The target is a lipoyl-binding domain-containing protein from Bacillaceae.

Target sequence: MLAEQVISPCHGEVKEVFVHNGDYIYEWETLFVIKGEETEAEVSIGISGNVKKLYIKKGDRVAPKMVLATLEDDMVISGSD

Starting antibody Fv, with heavy chain (HC) and light chain (LC) each numbered sequentially: VH: QVQLVQSGAEVKKPGSSVKVSCKASGGRFRLFTISWVRQAPGQGLEWMGWISSIRGLTNYAQKFQGRVIITADESSNTAYMELNSLKSEDTAVYYCAKVAGLIYDPSTGDANLEIAIWGQGTMVTVSS VL: DIVLTQTPLSLPVSLGDQASISCRSSQSLLNLFGDNYLHWYLQKPGQSPKLLIYKASNRASGVPDRFSGSGSGTDFTLKISRVEAEDLGVYFCSQGLHGGTITFGAGTKLELK

Structure prediction before any mutation:
């Protein structure tokens, strides 16, 4: 199984974390909310699978393209049928 | 998988209203941003609006402002779109869709978003 | 008010052909963080649209690698390297950057000659 990376789309502070290590997630499900100075971003990824490693917690600072989590891709995906 | 299942086809008279439902399964509905898009027969896609329950926000396309009401009910995992004062040109297939990755900037009005998952569509026919 | 212009509106092909579809935006779709919020959808006959390409060049899960997206700013292209029967339908580009709104191109019908 390939590990897929969930990256931050923006600068900011982690406002919400909706997942834990080992959780199953659905494609495009909101995983995190990042609060910037003037923006608020919902972070998701277009695959389903289990959270392999979570690198952030509420209150952490993040930057664009920073890796926030890794996932183990699973066999159930089919382009969000 | 996230799935969106919409209510059945409707036939309406001009001047009436329609309310289309969109029931979600999979994922955490309270975190969804749901958009509504319509497609008249043989025509392209036309965005109507979206609702974000977690942000407490709705945003409507200007063309539909004042005629469309988009709501969500977390207890039933269902979003609704109501279109009032129907005209024959409102005959279309109406889709609900899950938006991914909303980034909202109130100072510029920009919102970075993509429609990732579509419901099956609901045909609404308005005939006099 | 963003305008997306797709060309061509109809694209007759033979199976196995390469196909190329253009989408031009009246305003830049590049956000502050270097992402282009231009997306591609395929609507097969009798079906709802499905996401093919998001943020200009990223294939959605399950989309074959014969589909590729390119471009930045205002000019974008979707290519299909070898058209298969399952690829027939209407292709829409969409913007999701400006004004908290979503705009669609008029669509390109990919059909057999």
């Amino acid at each position: 199984m390939l590990a897929e990376q969930v990256i931050s789309p923006c600068h900011g502070e982690v406002k919400e974390v909706f997942v834990h290590n080992g959780d199953y997630i659905y494609e495009w499900e909101t995983l995190f909310v990042i609060k910037g100075e003037e923006t608020e971003a919902e972070v998701s990824i277009g695959i389903s699978g289990n959270v392999k490693k979570l690198y952030i917690k509420k209150g952490d600072r993040v930057a664009p393209k920073m890796v926030l989590a890794t996932l183990e891709d699973d066999m159930v995906i089919s382009g969000s049928d | 998988q996230v799935q969106l299942v919409q209510s059945g086809a409707e036939v309406k008279k001009p001047g009436s209203s329609v309310k289309v439902s969109c029931k979600a399964s999979g994922g955490r509905f309270r975190l969804f941003t749901i958009s509504w898009v319509r497609q008249a027969p043989g025509q392209g896609l036309e965005w109507m609006g979206w609702i974000s329950s977690i942000r407490g926000l709705t945003n409507y396309a200007q063309k539909f402002q004042g005629r469309v009401i988009i709501t969500a009910d977390e207890s039933s995992n269902t979003a609704y779109m109501e279109l009032n004062s129907l005209k024959s040109e409102d005959t279309a297939v109406y889709y609900c869709a899950k938006v991914a990755g909303l980034i909202y900037d109130p100072s510029t009005g920009d919102a970075n978003l993509e429609i990732a998952i579509w419901g099956q569509g609901t045909m609404v026919t308005v005939s006099s | 008010d963003i305008v997306l212009t797709q060309t061509p509106l109809s694209l007759p092909v033979s199976l196995g052909d390469q196909a190329s579809i253009s989408c031009r935006s009246s305003q830049s779709l590049l956000n502050l963080f270097g992402d282009n919020y231009l997306h591609w959808y395929l609507q097969k006959p009798g079906q709802s649209p499905k996401l093919l390409i998001y943020k200009a060049s990223n294939r959605a899960s399950g989309v074959p690698d014969r589909f590729s997206g390119s471009g930045s700013g205002t000019d974008f292209t979707l290519k299909i390297s070898r058209v298969e029967a399952e690829d027939l339908g209407v292709y829409f580009c969409s913007q999701g950057l400006h004004g908290g709104t979503i705009t669609f191109g008029a669509g390109t019908k990919l059909e057999l000659k």

All structures and binding outcomes here are model predictions, not measurements.

The first mutant is HC L102→Y/D105→S, both in CDR-H3. HC L102 packs against target E42 and shares a backbone hydrogen bond with it, while HC D105 rests on target T39, near the like charge of E38. Predicted binding versus the starting design: weaker. The tyrosine still meets target E42 but without the hydrogen bond, and the serine only grazes E38. Losing the backbone pairing may outweigh any relief of charge repulsion.

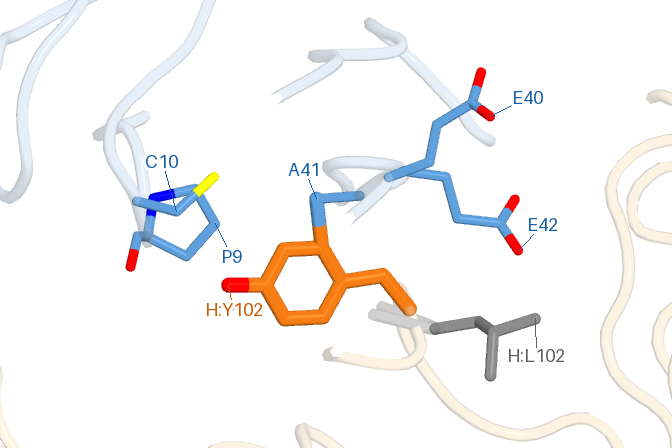
HC L102→Y near target E40, A41 and E42, with the old side chain gray, the new one orange and target residues blue. The close-ups each come from a single predicted structure, whose polar contacts are dashed; only those that persist from model to model count as bonds in the text.

HC S52→P/LC S61→V replaces a CDR-H2 serine that brushes target E42 and a CDR-L2 serine that brushes target G46 and I47. The model's call against the starting design: worse. No reliable pose emerges, so contacts cannot explain the result. Proline may distort CDR-H2, but either substitution could be responsible.

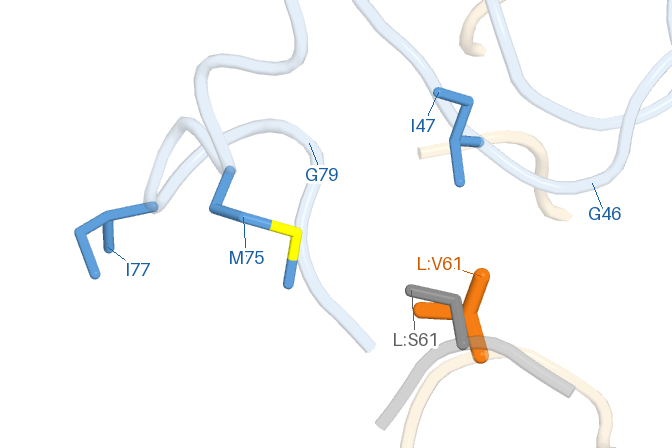
LC S61→V with target G46, I47 and I77.

HC S52→L/LC Y54→D changes the same CDR-H2 serine and a framework tyrosine that lies against target W28. Compared with the starting design, its predicted binding is judged far worse. The pose is again uncertain. Trading an aromatic neighbor of target W28 for a charge is plausibly costly, though the leucine may contribute.

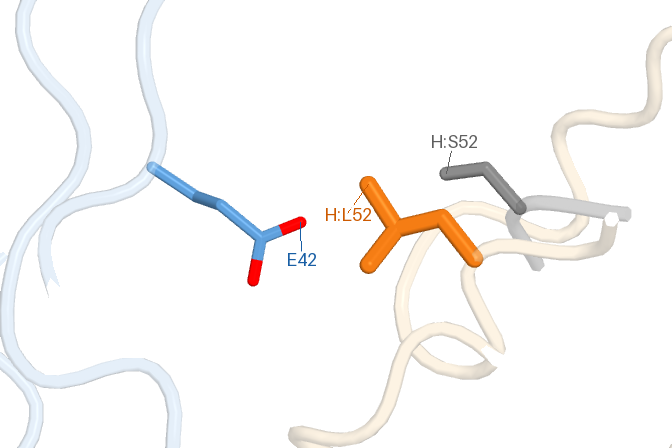
HC S52→L beside target E42.

HC I54→L alters a CDR-H2 residue that only just reaches target E42. Modeling suggests that the binder gains affinity, making this the best design so far. The leucine packs against target E42, although HC I103 loses its contact with target P9. Moving the branch point away from the backbone probably helps the side chain reach the nonpolar stem of the glutamate.

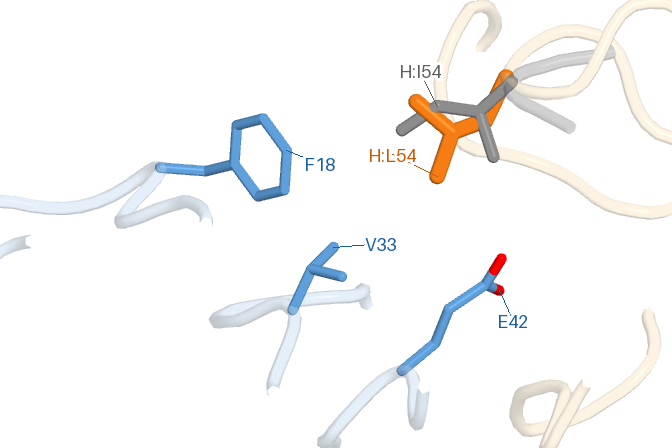
HC I54→L with target F18, V33 and E42.

On that background comes HC S53→L/A100→G/Y104→F. HC S53, in CDR-H2, has no lasting target contact. In CDR-H3, A100 packs on target W28 and hydrogen-bonds through its backbone to target S44, while HC Y104 pairs backbones with target E40. Predicted binding versus the best design so far: stronger, and all three substitutions carry forward. The leucine stays clear of the target, the glycine touches it only lightly, and the phenylalanine keeps the backbone pairing. HC I103 regains target P9, and LC F33 picks up target P9 and H11. The loops may be seating better, but no single substitution can take the credit.

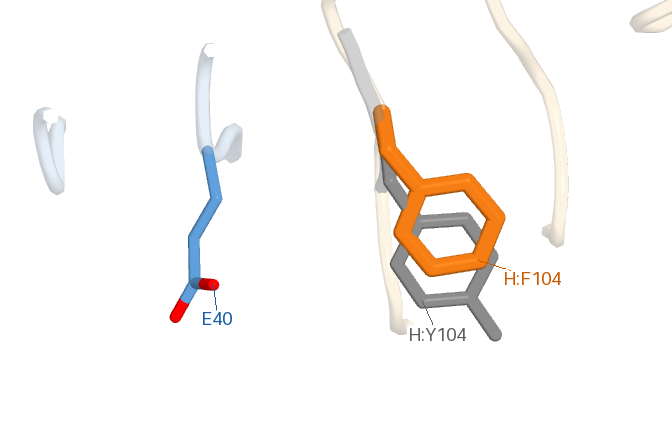
HC Y104→F beside target E40.

HC R28→H/L102→Y pairs the earlier tyrosine substitution with one in CDR-H1, where R28 forms a salt bridge with target E29 and a hydrogen bond to the backbone of target F18. HC L102 still pairs with target E42. The predicted call: far worse than the best design so far. Histidine packs on target F18 but makes neither polar link, and the tyrosine again lacks the backbone bond. Weakening separate anchors together probably explains the size of the drop.

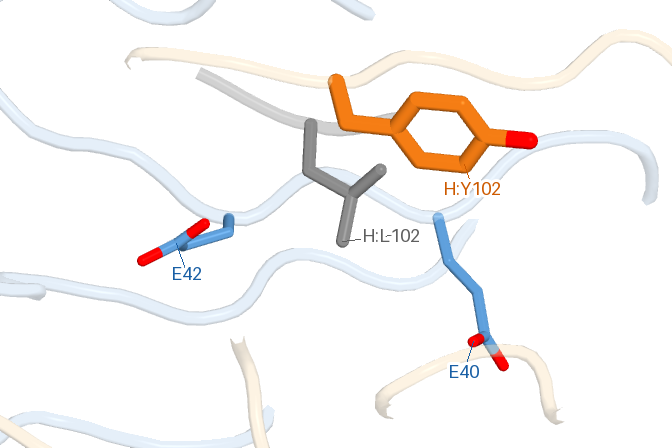
HC L102→Y with target E40 and E42.

In HC G101→P/LC S61→G, the original CDR-H3 glycine lightly touches target W28, E42 and S44, and the serine skims target G46 and I47. Predicted binding is judged far worse than that of the best design so far. Proline packs on target E42 and S44, and the new glycine grazes I77 and S78, but HC I103 loses target P9 and LC F33 loses target H11. A rigid residue with no backbone NH may suit this part of CDR-H3 poorly, though its effect is not isolated.

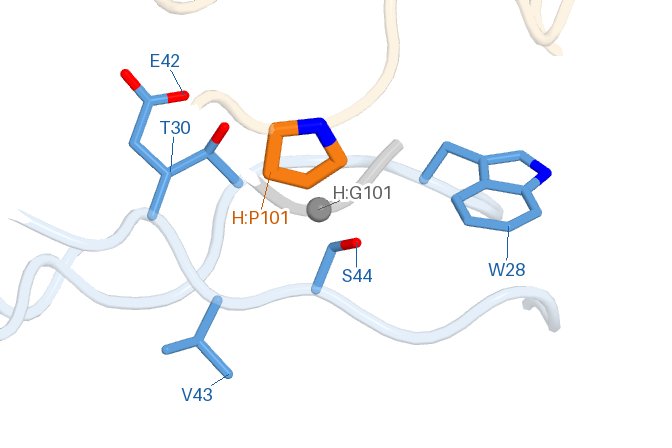
HC G101→P with target W28, E42 and S44.

HC T33→S/E114→Q changes a CDR-H1 threonine at the fringe of target E42 and a CDR-H3 glutamate lying against target W28. Modeling suggests a gain in affinity, and this becomes the best design so far. Both new residues keep the old contacts, and the backbone of HC G101 gains a hydrogen bond to target S44. A neutral amide may be more comfortable than a carboxylate on this acidic target, although the serine could also matter.

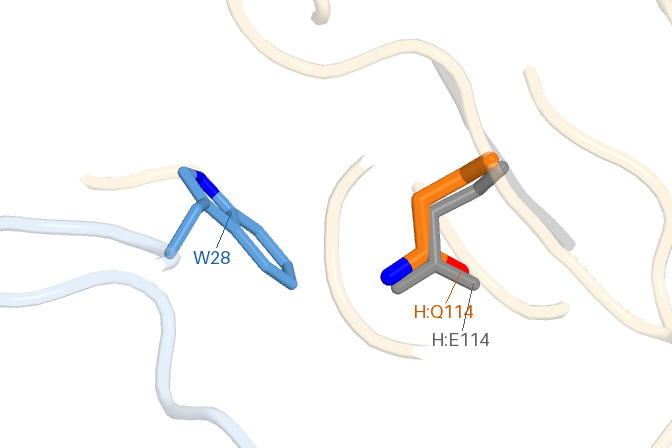
HC E114→Q beside target W28.

HC R55→S replaces a CDR-H2 arginine that forms salt bridges with target E40 and E42, packs on E40 and hydrogen-bonds to its backbone. Predicted binding versus the best design so far: far weaker. Serine makes no persistent contact, and small gains elsewhere do not compensate. As the only substitution, it points to a need for length and positive charge over these glutamates.

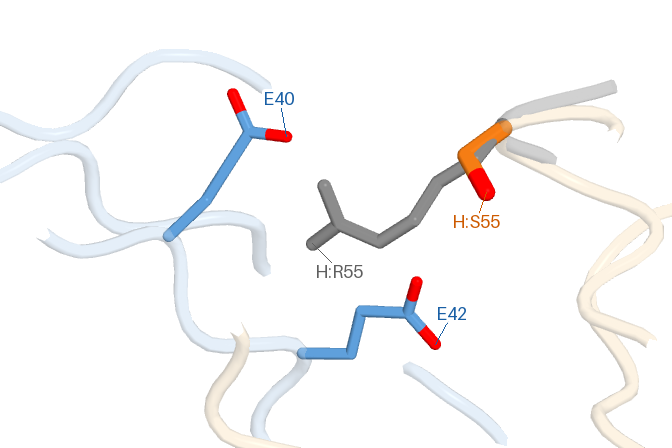
HC R55→S with target E40 and E42.

HC G26→L/G27→P/V99→P alters two CDR-H1 glycines that skim target Y26, the second also reaching E29, and a CDR-H3 valine that skims target W28. The model's call: far worse than the best design so far. Leucine packs on target Y26, but neither proline holds a contact. HC R28 shifts toward target Y24 and Y26, and both it and HC L31 leave target F18. Restricting the backbone probably reshapes CDR-H1.

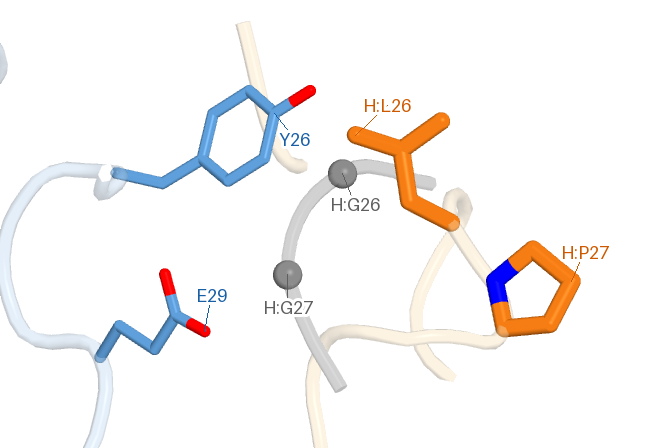
HC G26→L/G27→P with target Y26 and E29.

HC L31→F/S52→L enlarges the CDR-H1 leucine resting on target F18 and the serine near target E42. Against the best design so far, predicted binding is judged far worse. Phenylalanine spreads across target F18, T30 and V33, while the new leucine finds no stable contact. Meanwhile, HC R28 loses its salt bridge to target E29, and HC L54 comes off target E42. The added bulk seems to displace useful neighbors.

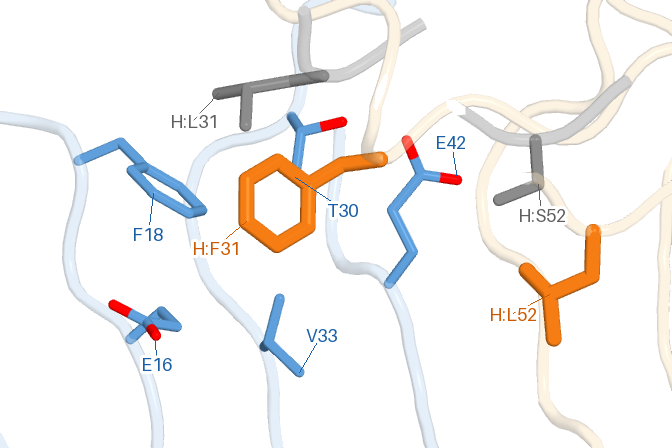
HC L31→F/S52→L with target F18, T30, V33 and E42.

HC L31→F/D105→A/LC F33→Y changes the leucine on target F18, the aspartate now just brushing target E38 and T39, and a CDR-L1 phenylalanine covering target P9, C10, H11 and P64. Modeling suggests a large loss of affinity relative to the best design so far. The HC contacts are unchanged, and the tyrosine loses only target P9. Its hydroxyl may fit this patch poorly, but the contacts do not account for so large a drop.

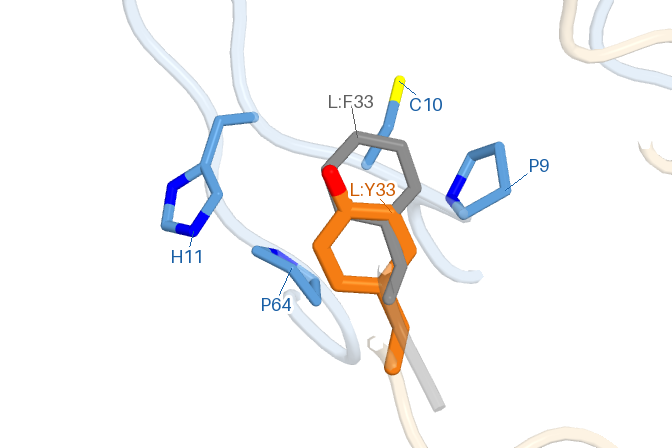
LC F33→Y with target P9, C10, H11 and P64.

HC G26→N/R28→E replaces the glycine near target Y26 and reverses the charge of the arginine that engages target F18 and E29. Predicted binding versus the best design so far: far weaker. Asparagine packs on target Y26, and the glutamate makes a backbone hydrogen bond to target E29, but the salt bridge and the hold on F18 are gone. Placing one acid beside another likely adds repulsion.

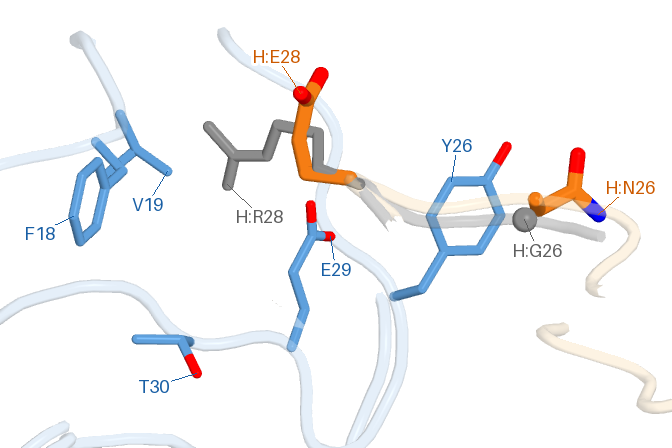
HC G26→N/R28→E with target F18, Y26 and E29.

HC R28→V changes that arginine alone, with its packing, hydrogen bond and salt bridge at target F18 and E29. The predicted call: far worse than the best design so far. Valine has no lasting contact, and a new backbone bond between LC S61 and target G46 does not make up for it. Together with the histidine and glutamate mutants, this suggests that the site needs arginine's reach and charge.

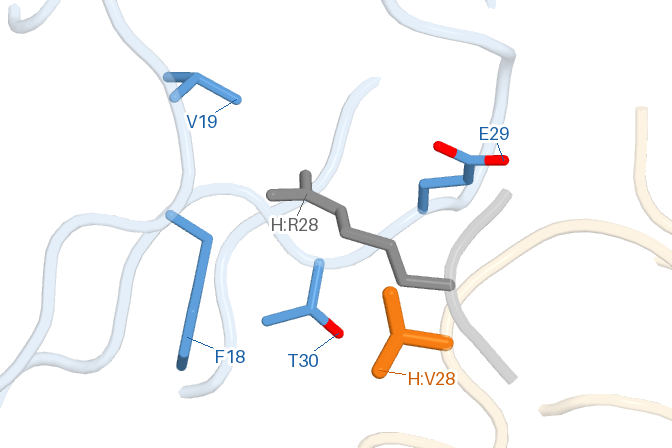
HC R28→V with target F18, E29 and T30.

HC R55→F/LC F33→L replaces the arginine bridging target E40 and E42 and the ring covering target P9, C10, H11 and P64. Predicted binding is judged far worse than that of the best design so far. The new phenylalanine packs on both glutamates but cannot pair with their charges. The leucine misses target H11, and HC L102 stops packing on target E42. As with serine at HC 55, the missing salt bridges are a likely cause, though the LC substitution may add to the loss.

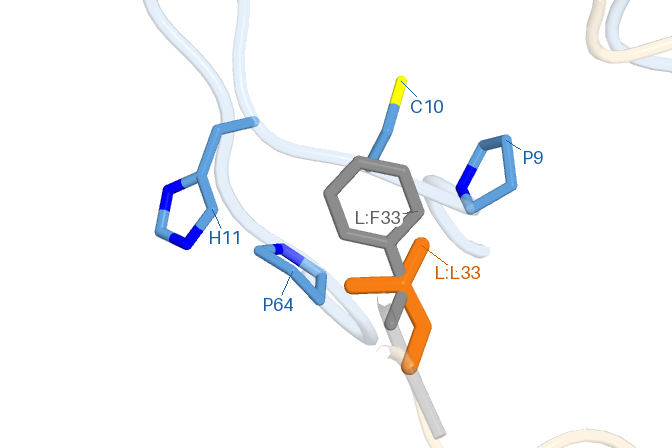
LC F33→L with target P9, C10, H11 and P64.

The best design overall carries HC T33→S/S53→L/I54→L/A100→G/Y104→F/E114→Q and the original LC. It has a confidently modeled interface and is predicted to bind far better than the starting design.

Final sequence: VH: QVQLVQSGAEVKKPGSSVKVSCKASGGRFRLFSISWVRQAPGQGLEWMGWISLLRGLTNYAQKFQGRVIITADESSNTAYMELNSLKSEDTAVYYCAKVGGLIFDPSTGDANLQIAIWGQGTMVTVSS VL: DIVLTQTPLSLPVSLGDQASISCRSSQSLLNLFGDNYLHWYLQKPGQSPKLLIYKASNRASGVPDRFSGSGSGTDFTLKISRVEAEDLGVYFCSQGLHGGTITFGAGTKLELK

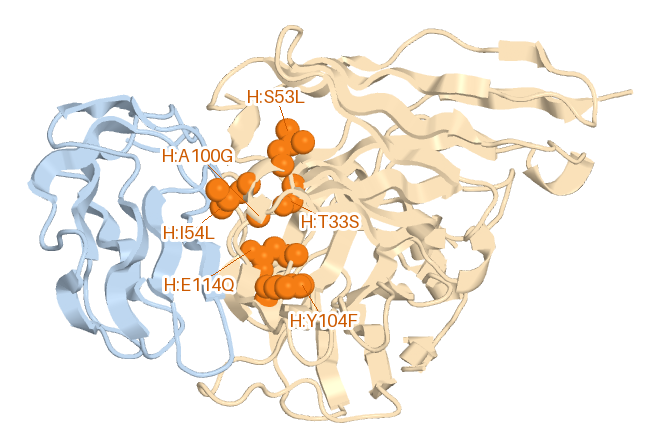
The final complex, with the target pale blue, the binder pale orange and side chains that differ from the start as orange spheres.

The predictions favor arginine at HC 28, facing target F18 and E29, and at HC 55, facing target E40 and E42, with leucine at HC 54 alongside E42. They also favor a CDR-H3 that bonds through its backbone, with G101 meeting target S44, and HC L102 and F104 pairing with the target strand at E42 and E40. Target W28 is best served by uncharged packing from HC Q114, A116 and I117 and LC L51 and Y54, while HC K98 hydrogen-bonds to its backbone. Leucine at HC 31 suits target F18, and phenylalanine at LC 33 suits the patch around target P9 and H11.

Above all, the predictions argue against replacing either arginine. On the weaker evidence of combined substitutions, they also disfavor prolines in the HC loops, larger residues at HC 31, 52 and 102, and acidic side chains beside target W28 or E29. Extra packing is not expected to pay when it costs a salt bridge or the backbone pairing.